The target is thioredoxin from Pseudobdellovibrionaceae: MEILTIETFKEKVFDFTEHKEWVFKGQKPAIIDFYADWCGPCHQLNPILQDTEEIFKDRVNFYKVNTEESPELSALFEVQSIPALLFIPLGEEPAMSAGVIPRDKLEQAIKEIFKLI

The starting binder is a nanobody, numbered sequentially along its chain: EVQLQASGGGFVQPGGSLRLSCAASGYTLDDYAIGWFRQAPGKEREFVSAIGAADVEFTYYADSVKGRFTISRDNSKNTVYLQMNSLRAEDTATYYCAPRGSSIPSSRREEYDYWGQGTQVTVSS

Here is the predicted structure of the unmutated complex.
Amino acid sequence: MEILTIETFKEKVFDFTEHKEWVFKGQKPAIIDFYADWCGPCHQLNPILQDTEEIFKDRVNFYKVNTEESPELSALFEVQSIPALLFIPLGEEPAMSAGVIPRDKLEQAIKEIFKLI
Amino acid sequence: EVQLQASGGGFVQPGGSLRLSCAASGYTLDDYAIGWFRQAPGKEREFVSAIGAADVEFTYYADSVKGRFTISRDNSKNTVYLQMNSLRAEDTATYYCAPRGSSIPSSRREEYDYWGQGTQVTVSS
């Protein structure tokens, strides 16, 4: 699962220096996991995300953001607690979930928000 | 039968705040995502914000309201709130809330049904 920097975020997700309004640059829906190394619940979420990525990797891009290394990115989405997942559909507003999400709810959210079978 | 009622609208000066309520009678909101939409005169109903069911912490915000509006749920009161801060003339509209037949929220108007009466928000210019 790729860890985004400010530069790769602007390249793959949203160039906030070129646009004031949300304009998603990706070709597939994306999920971004906002985490920190000290965050115990973030470690609990990791295996759920890894299993889910294996199921959906051909249809969904999975990324991570280290909130201590890239605080500008967490501020951009007003991430106030971690873990947080940003769900980025194509052509629609992104959604945010907070805390450790159960595996079945994560899969349901991917299918419904991204309109996948 | 689900009946959602939006309330809390009113007249407010620019920069002011209002809190809208979306309440159900005879039905618990815990299992459903709830969306807020608004319609200004001469415009189509547009997405404002949505929140997931009680057992998931999901939120959606339209880009135009992000940072100014906060959606929340109080399960003990069977009510969803939309806190609107830093209000502007462009926020003037009738605001509606509606349930989605899923625990996962959506920004798409067509995925919500059973629209109740709206509540008018007027921000003086």

Every structure and change in binding described here is a computed prediction, not a measurement.

The first trial makes Val56Pro in the binder's CDR2, where valine rests against the target's Lys105. Predicted binding is greatly reduced, and the model cannot place the variant with confidence. Proline restricts the backbone, which may not suit the loop with its present neighbouring residues.

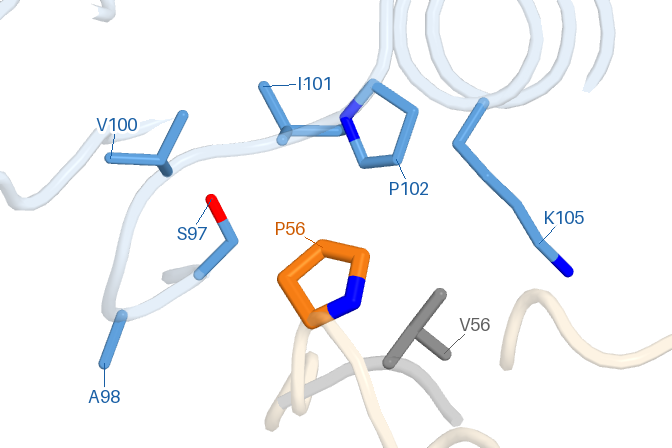
Val56Pro near target Val100, Ile101 and Lys105, with the old side chain gray, the new one orange and target residues blue. Dashes in these pictures mark polar contacts in a single prediction; only those that persist from model to model count as bonds in the text.

Next comes Phe58Leu/Ser102Asp/Ser103Leu. Phe58 in CDR2 lies on a largely hydrophobic target patch of Phe87, Ser97, Ile101, Ala109 and Ile113, while the two CDR3 serines hydrogen-bond to target Glu112 and Lys105, respectively. The variant is far inferior by the score. No reliable pose emerges; Asp102 might repel Glu112, but the three effects cannot be separated.

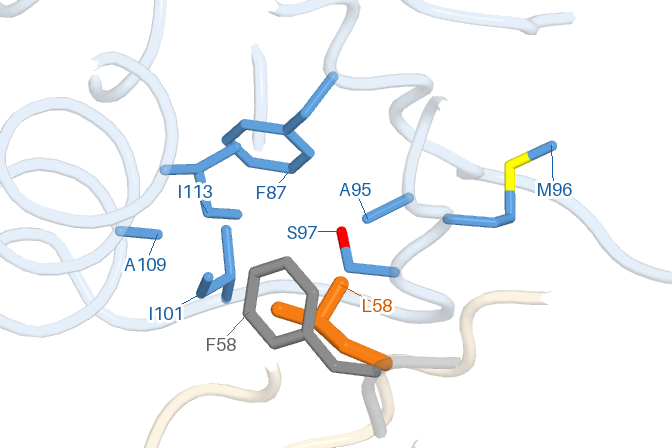
Phe58Leu, laid onto the earlier pose, beside target Phe87, Ile101 and Ile113.

Val56Ala/Glu57Arg/Ser107Gly alters the valine against target Lys105, a glutamate whose backbone hydrogen-bonds to that of target Ala98, and a CDR3 serine that grazes target Glu92 and Glu93. By the model, this variant is much less likely to bind. Its placement is uncertain, so contacts offer no explanation, and the starting sequence remains the working design.

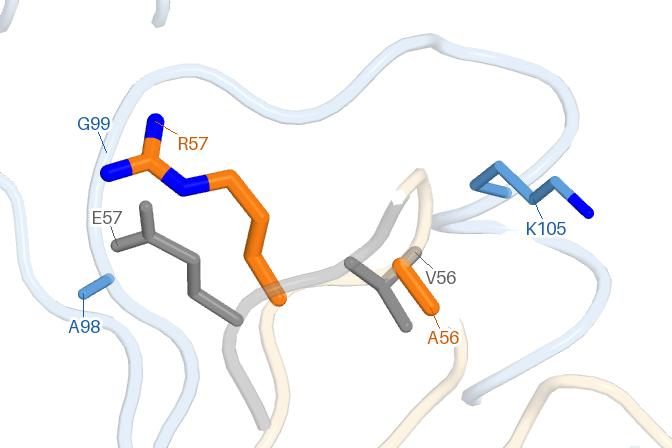
Val56Ala and Glu57Arg with target Ala98, Gly99 and Lys105.

Phe58Ile on its own replaces the aromatic ring on the target's hydrophobic patch. Predicted binding is improved, and the substitution enters the working design. Isoleucine keeps the contacts with target Phe87, Ser97 and Ile101 while easing away from Ala109 and Ile113. Since it touches less, the benefit may lie in shape, or in the preference of β-branched residues for an extended backbone.

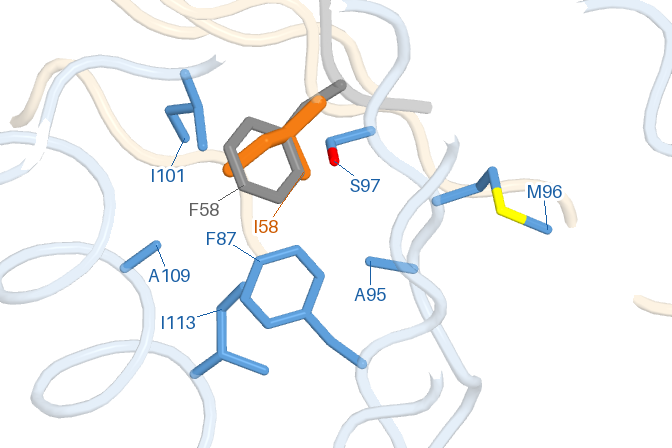
Phe58Ile among target Phe87, Ser97, Ile101, Ala109 and Ile113.

Arg109Leu removes a charge from a CDR3 position with no lasting target contact. Predicted binding is essentially unchanged, and arginine stays. Leucine does not engage the target either, which probably explains the indifference.

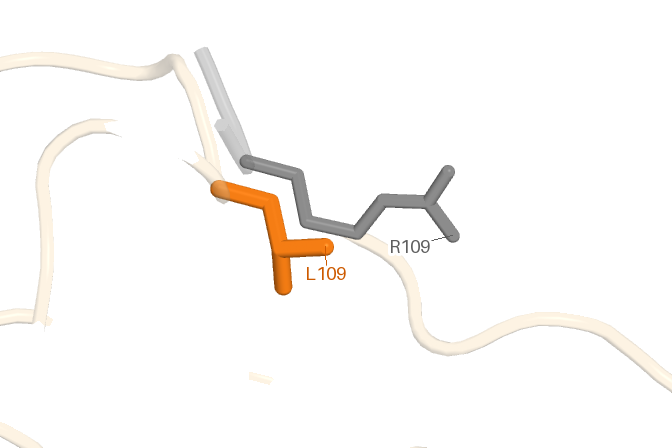
Arg109Leu, with no target residue close enough to draw.

In Val56Pro/Glu57Ile/Ser107Ala, the outgoing valine touches target Lys105, the glutamate pairs its backbone with target Ala98, and the serine now leans on target Glu93. The result is superior by the score, and all three are carried forward.

Pro56 packs against target Ile101 and Lys105, and the backbones of binder Pro56 and Ala53 hydrogen-bond to that lysine. Ile57 gives up the Ala98 bond, Ala107 only brushes Glu93, and binder Ile58 loosens from target Phe87. Proline was harmful alone in the starting sequence, so its value apparently depends on context, perhaps the isoleucines now following it.

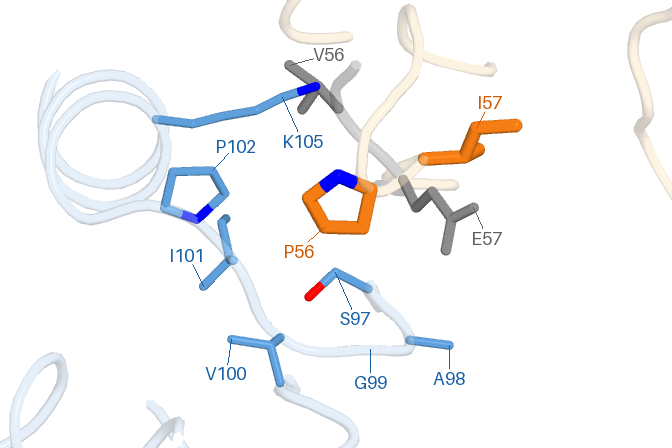
Val56Pro and Glu57Ile beside target Ala98, Val100, Ile101 and Lys105.

The next trial is Thr59Ile/Ser102Arg/Ser103Asp. Thr59 in CDR2 shares a backbone hydrogen bond with target Met96; in CDR3, Ser102 hydrogen-bonds to target Glu112 and Ser103 just reaches target Gln108. The model finds this variant more likely to bind, and it becomes the working design.

Ile59 preserves the backbone bond. Arg102 forms a salt bridge with Glu112, and Asp103 forms one with target Lys105 while hydrogen-bonding to Gln108. Lys105 loses its bonds to the CDR2 backbone, and binder Pro56 gains contact with target Val100. Matching the charges on the target helix is a plausible source of the gain, although no substitution is tested alone.

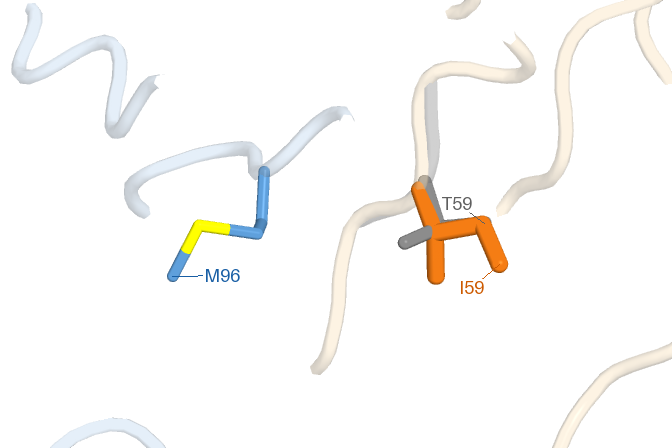
Thr59Ile next to target Met96.

Ala54Gly/Ile57Thr/Asp103Lys changes a CDR2 alanine lying against target Lys105, an isoleucine skimming target Met96 to Ala98, and the aspartate paired with Lys105 and Gln108. Predicted binding is sharply reduced. The binder shifts: Gly54 has no stable contact, Thr57 grazes target Lys20, and Lys103 meets target Glu78. Reversing the charge opposite Lys105 is a likely cause, though glycine may also loosen the loop.

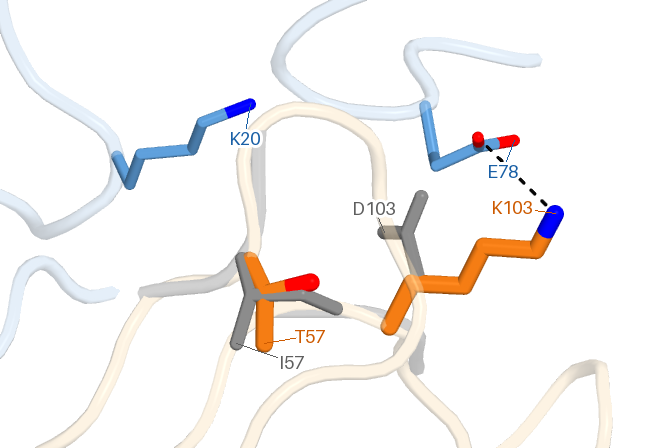
Asp103Lys and Ile57Thr with target Lys20 and Glu78, the old binder laid onto the new pose.

Pro56Leu/Ile59Thr/Ile104Leu involves the proline on target Val100 and Ile101, the backbone partner of target Met96, and a CDR3 isoleucine seated against target Gln108, Ala109, Glu112 and Ile113. By the score, it is far inferior to the working design. Leu56 moves to target Lys105, Thr59 keeps the backbone bond, and Leu104 holds only Ala109 and Glu112. Leucine's different branching may fit the helix less well, with the loss of proline adding to the cost.

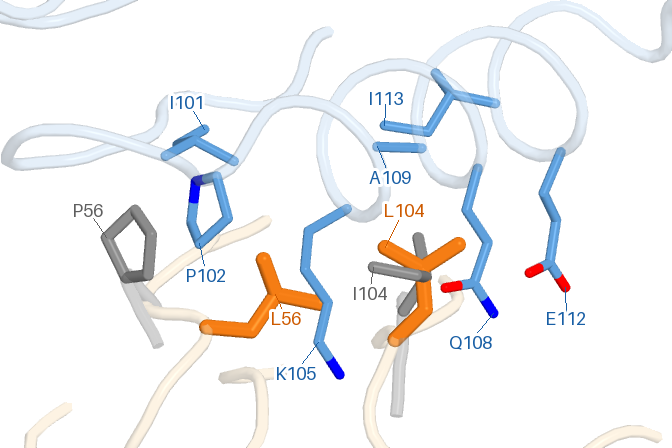
Ile104Leu and Pro56Leu with target Ile101, Lys105, Ala109 and Glu112.

Asp55Gln/Ile58Phe/Arg100Lys replaces a CDR2 aspartate that just reaches target Pro102, the isoleucine now resting lightly on the hydrophobic patch, and a CDR3 arginine salt-bridged to target Glu112. Binding becomes much less likely, by the model. Gln55 finds no steady partner, Lys100 keeps the bridge, and Phe58 regains its broad packing, but binder Pro56 loses target Val100 and binder Ile104 loses Glu112. The ring may fill the patch at the expense of nearby contacts, though Gln55 could also contribute.

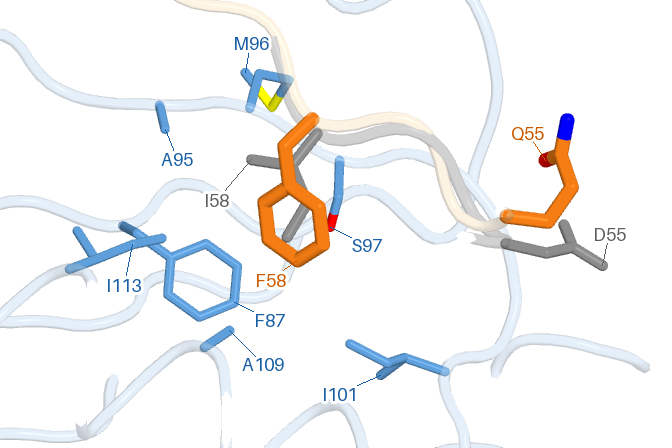
Ile58Phe and Asp55Gln with target Phe87, Ser97, Ile101 and Ile113.

With Pro56Leu/Ile59Thr/Ala107Ser, the residues replaced contact target Val100 and Ile101, Met96, and Glu93, respectively. Predicted binding is reduced. Leu56 lies against Ile101 and target Lys105, while the other two positions keep their partners, which points tentatively to the loss of proline. The same substitutions at 56 and 59 cost more alongside Ile104Leu, suggesting that the binder's Ile104 matters.

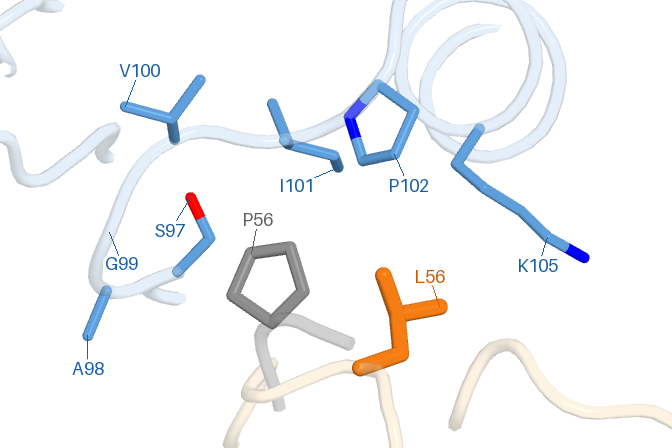
Pro56Leu near target Val100, Ile101 and Lys105.

Pro56Val alone restores the original residue where proline meets target Val100 and Ile101. This variant is inferior by the score, so proline stays. Valine makes no persistent target contact, and recovering the backbone bond between binder Ile57 and target Ala98 does not compensate. In this setting proline itself helps, probably by shaping CDR2 against the target loop.

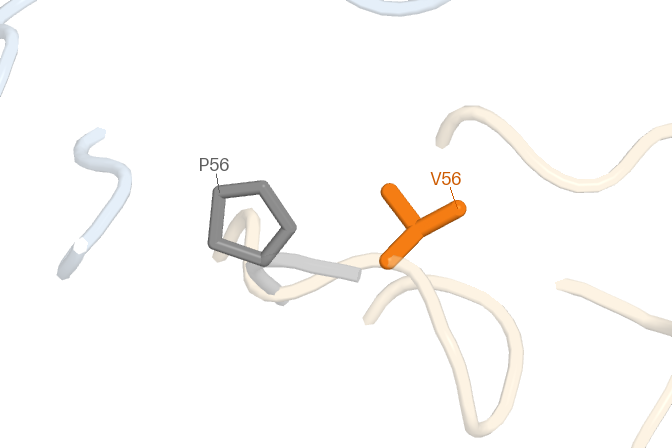
Pro56Val, with the old binder laid onto the new pose and no target residue near enough to draw.

Arg100Lys is then tried by itself, at the salt bridge to target Glu112. The variant is about as likely to bind, by the model, and is not adopted. Lysine forms the same bridge, so either positive side chain seems adequate. This also makes it an unlikely cause of the loss with Asp55Gln/Ile58Phe/Arg100Lys.

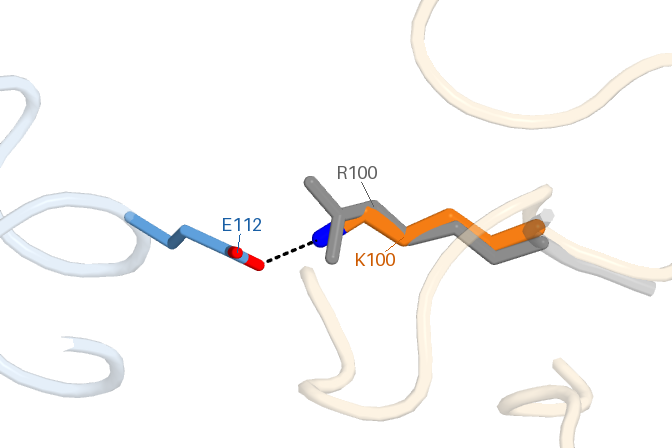
Arg100Lys opposite target Glu112.

Ala54Glu puts an acid where alanine touches target Lys105. Predicted binding stays about level, and alanine is retained. Glu54 makes a backbone hydrogen bond to the lysine but no salt bridge, while binder Asp103 loses its own bridge to it. The contacts around Lys105 appear to be traded with no net benefit.

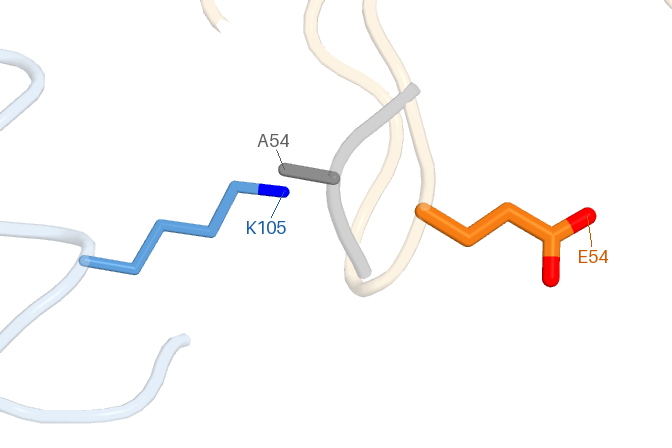
Ala54Glu beside target Lys105.

Ile58Val trims one carbon from the side chain lightly touching target Phe87, Ala95, Met96, Ser97, Ala109 and Ile113. Predicted binding is greatly reduced. Valine no longer reaches Phe87 or Ala109, suggesting that β-branching is not enough without length, and that even light contacts can matter here.

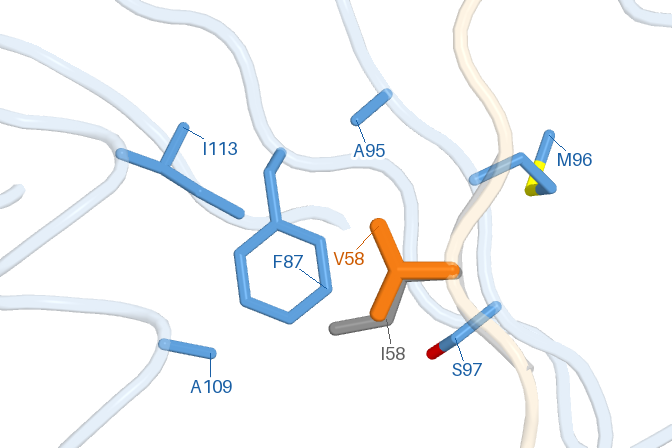
Ile58Val with target Phe87, Ser97, Ala109 and Ile113.

Ile58Trp/Arg100Lys/Ala107Tyr enlarges the residues facing the hydrophobic patch and target Glu93, and exchanges an arginine paired with target Glu112. The variant proves far inferior by the score, and the model settles on no dependable pose. Since Arg100Lys alone is neutral, crowding by one or both aromatic side chains is the likelier cause.

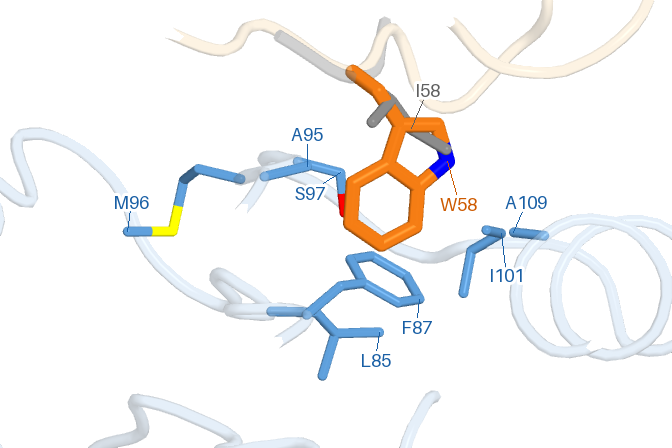
Ile58Trp, laid onto the earlier pose, near target Leu85, Phe87 and Ile101.

The best design overall carries Val56Pro/Glu57Ile/Phe58Ile/Thr59Ile/Ser102Arg/Ser103Asp/Ser107Ala. Its predicted binding is greatly improved over the start, and its interface is modelled with confidence.

Its sequence is: EVQLQASGGGFVQPGGSLRLSCAASGYTLDDYAIGWFRQAPGKEREFVSAIGAADPIIIYYADSVKGRFTISRDNSKNTVYLQMNSLRAEDTATYYCAPRGRDIPSARREEYDYWGQGTQVTVSS

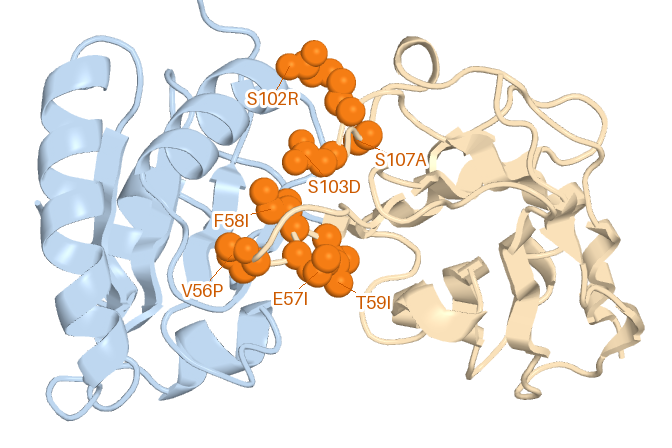
The final complex, with the target pale blue, the binder pale orange and the substituted side chains as orange spheres.

Against this target, the predictions favor a closely fitted CDR2. Binder position 58 does best with isoleucine: phenylalanine and valine are each inferior, and leucine and tryptophan appear only in unfavorable combinations. Proline at 56 suits target Val100 and Ile101 in the final loop, though not in the starting one. Position 59 bonds to target Met96 through its backbone as either threonine or isoleucine.

In CDR3, the predictions favor side chains that complement the target helix: positive charges at 100 and 102 for target Glu112, aspartate at 103 for target Lys105 and Gln108, and isoleucine at 104 against target Ala109 and Ile113. The binder's Phe47, Tyr60, Asp63 and Arg108 contact the target from Glu92 to Ala95 but are never varied, while the substitutions tried singly at binder positions 54 and 109 offer no gain. Changes to avoid, judging from combined substitutions, are a positive charge at 103, leucine at 56 or 104, and large aromatics placed together at 58 and 107.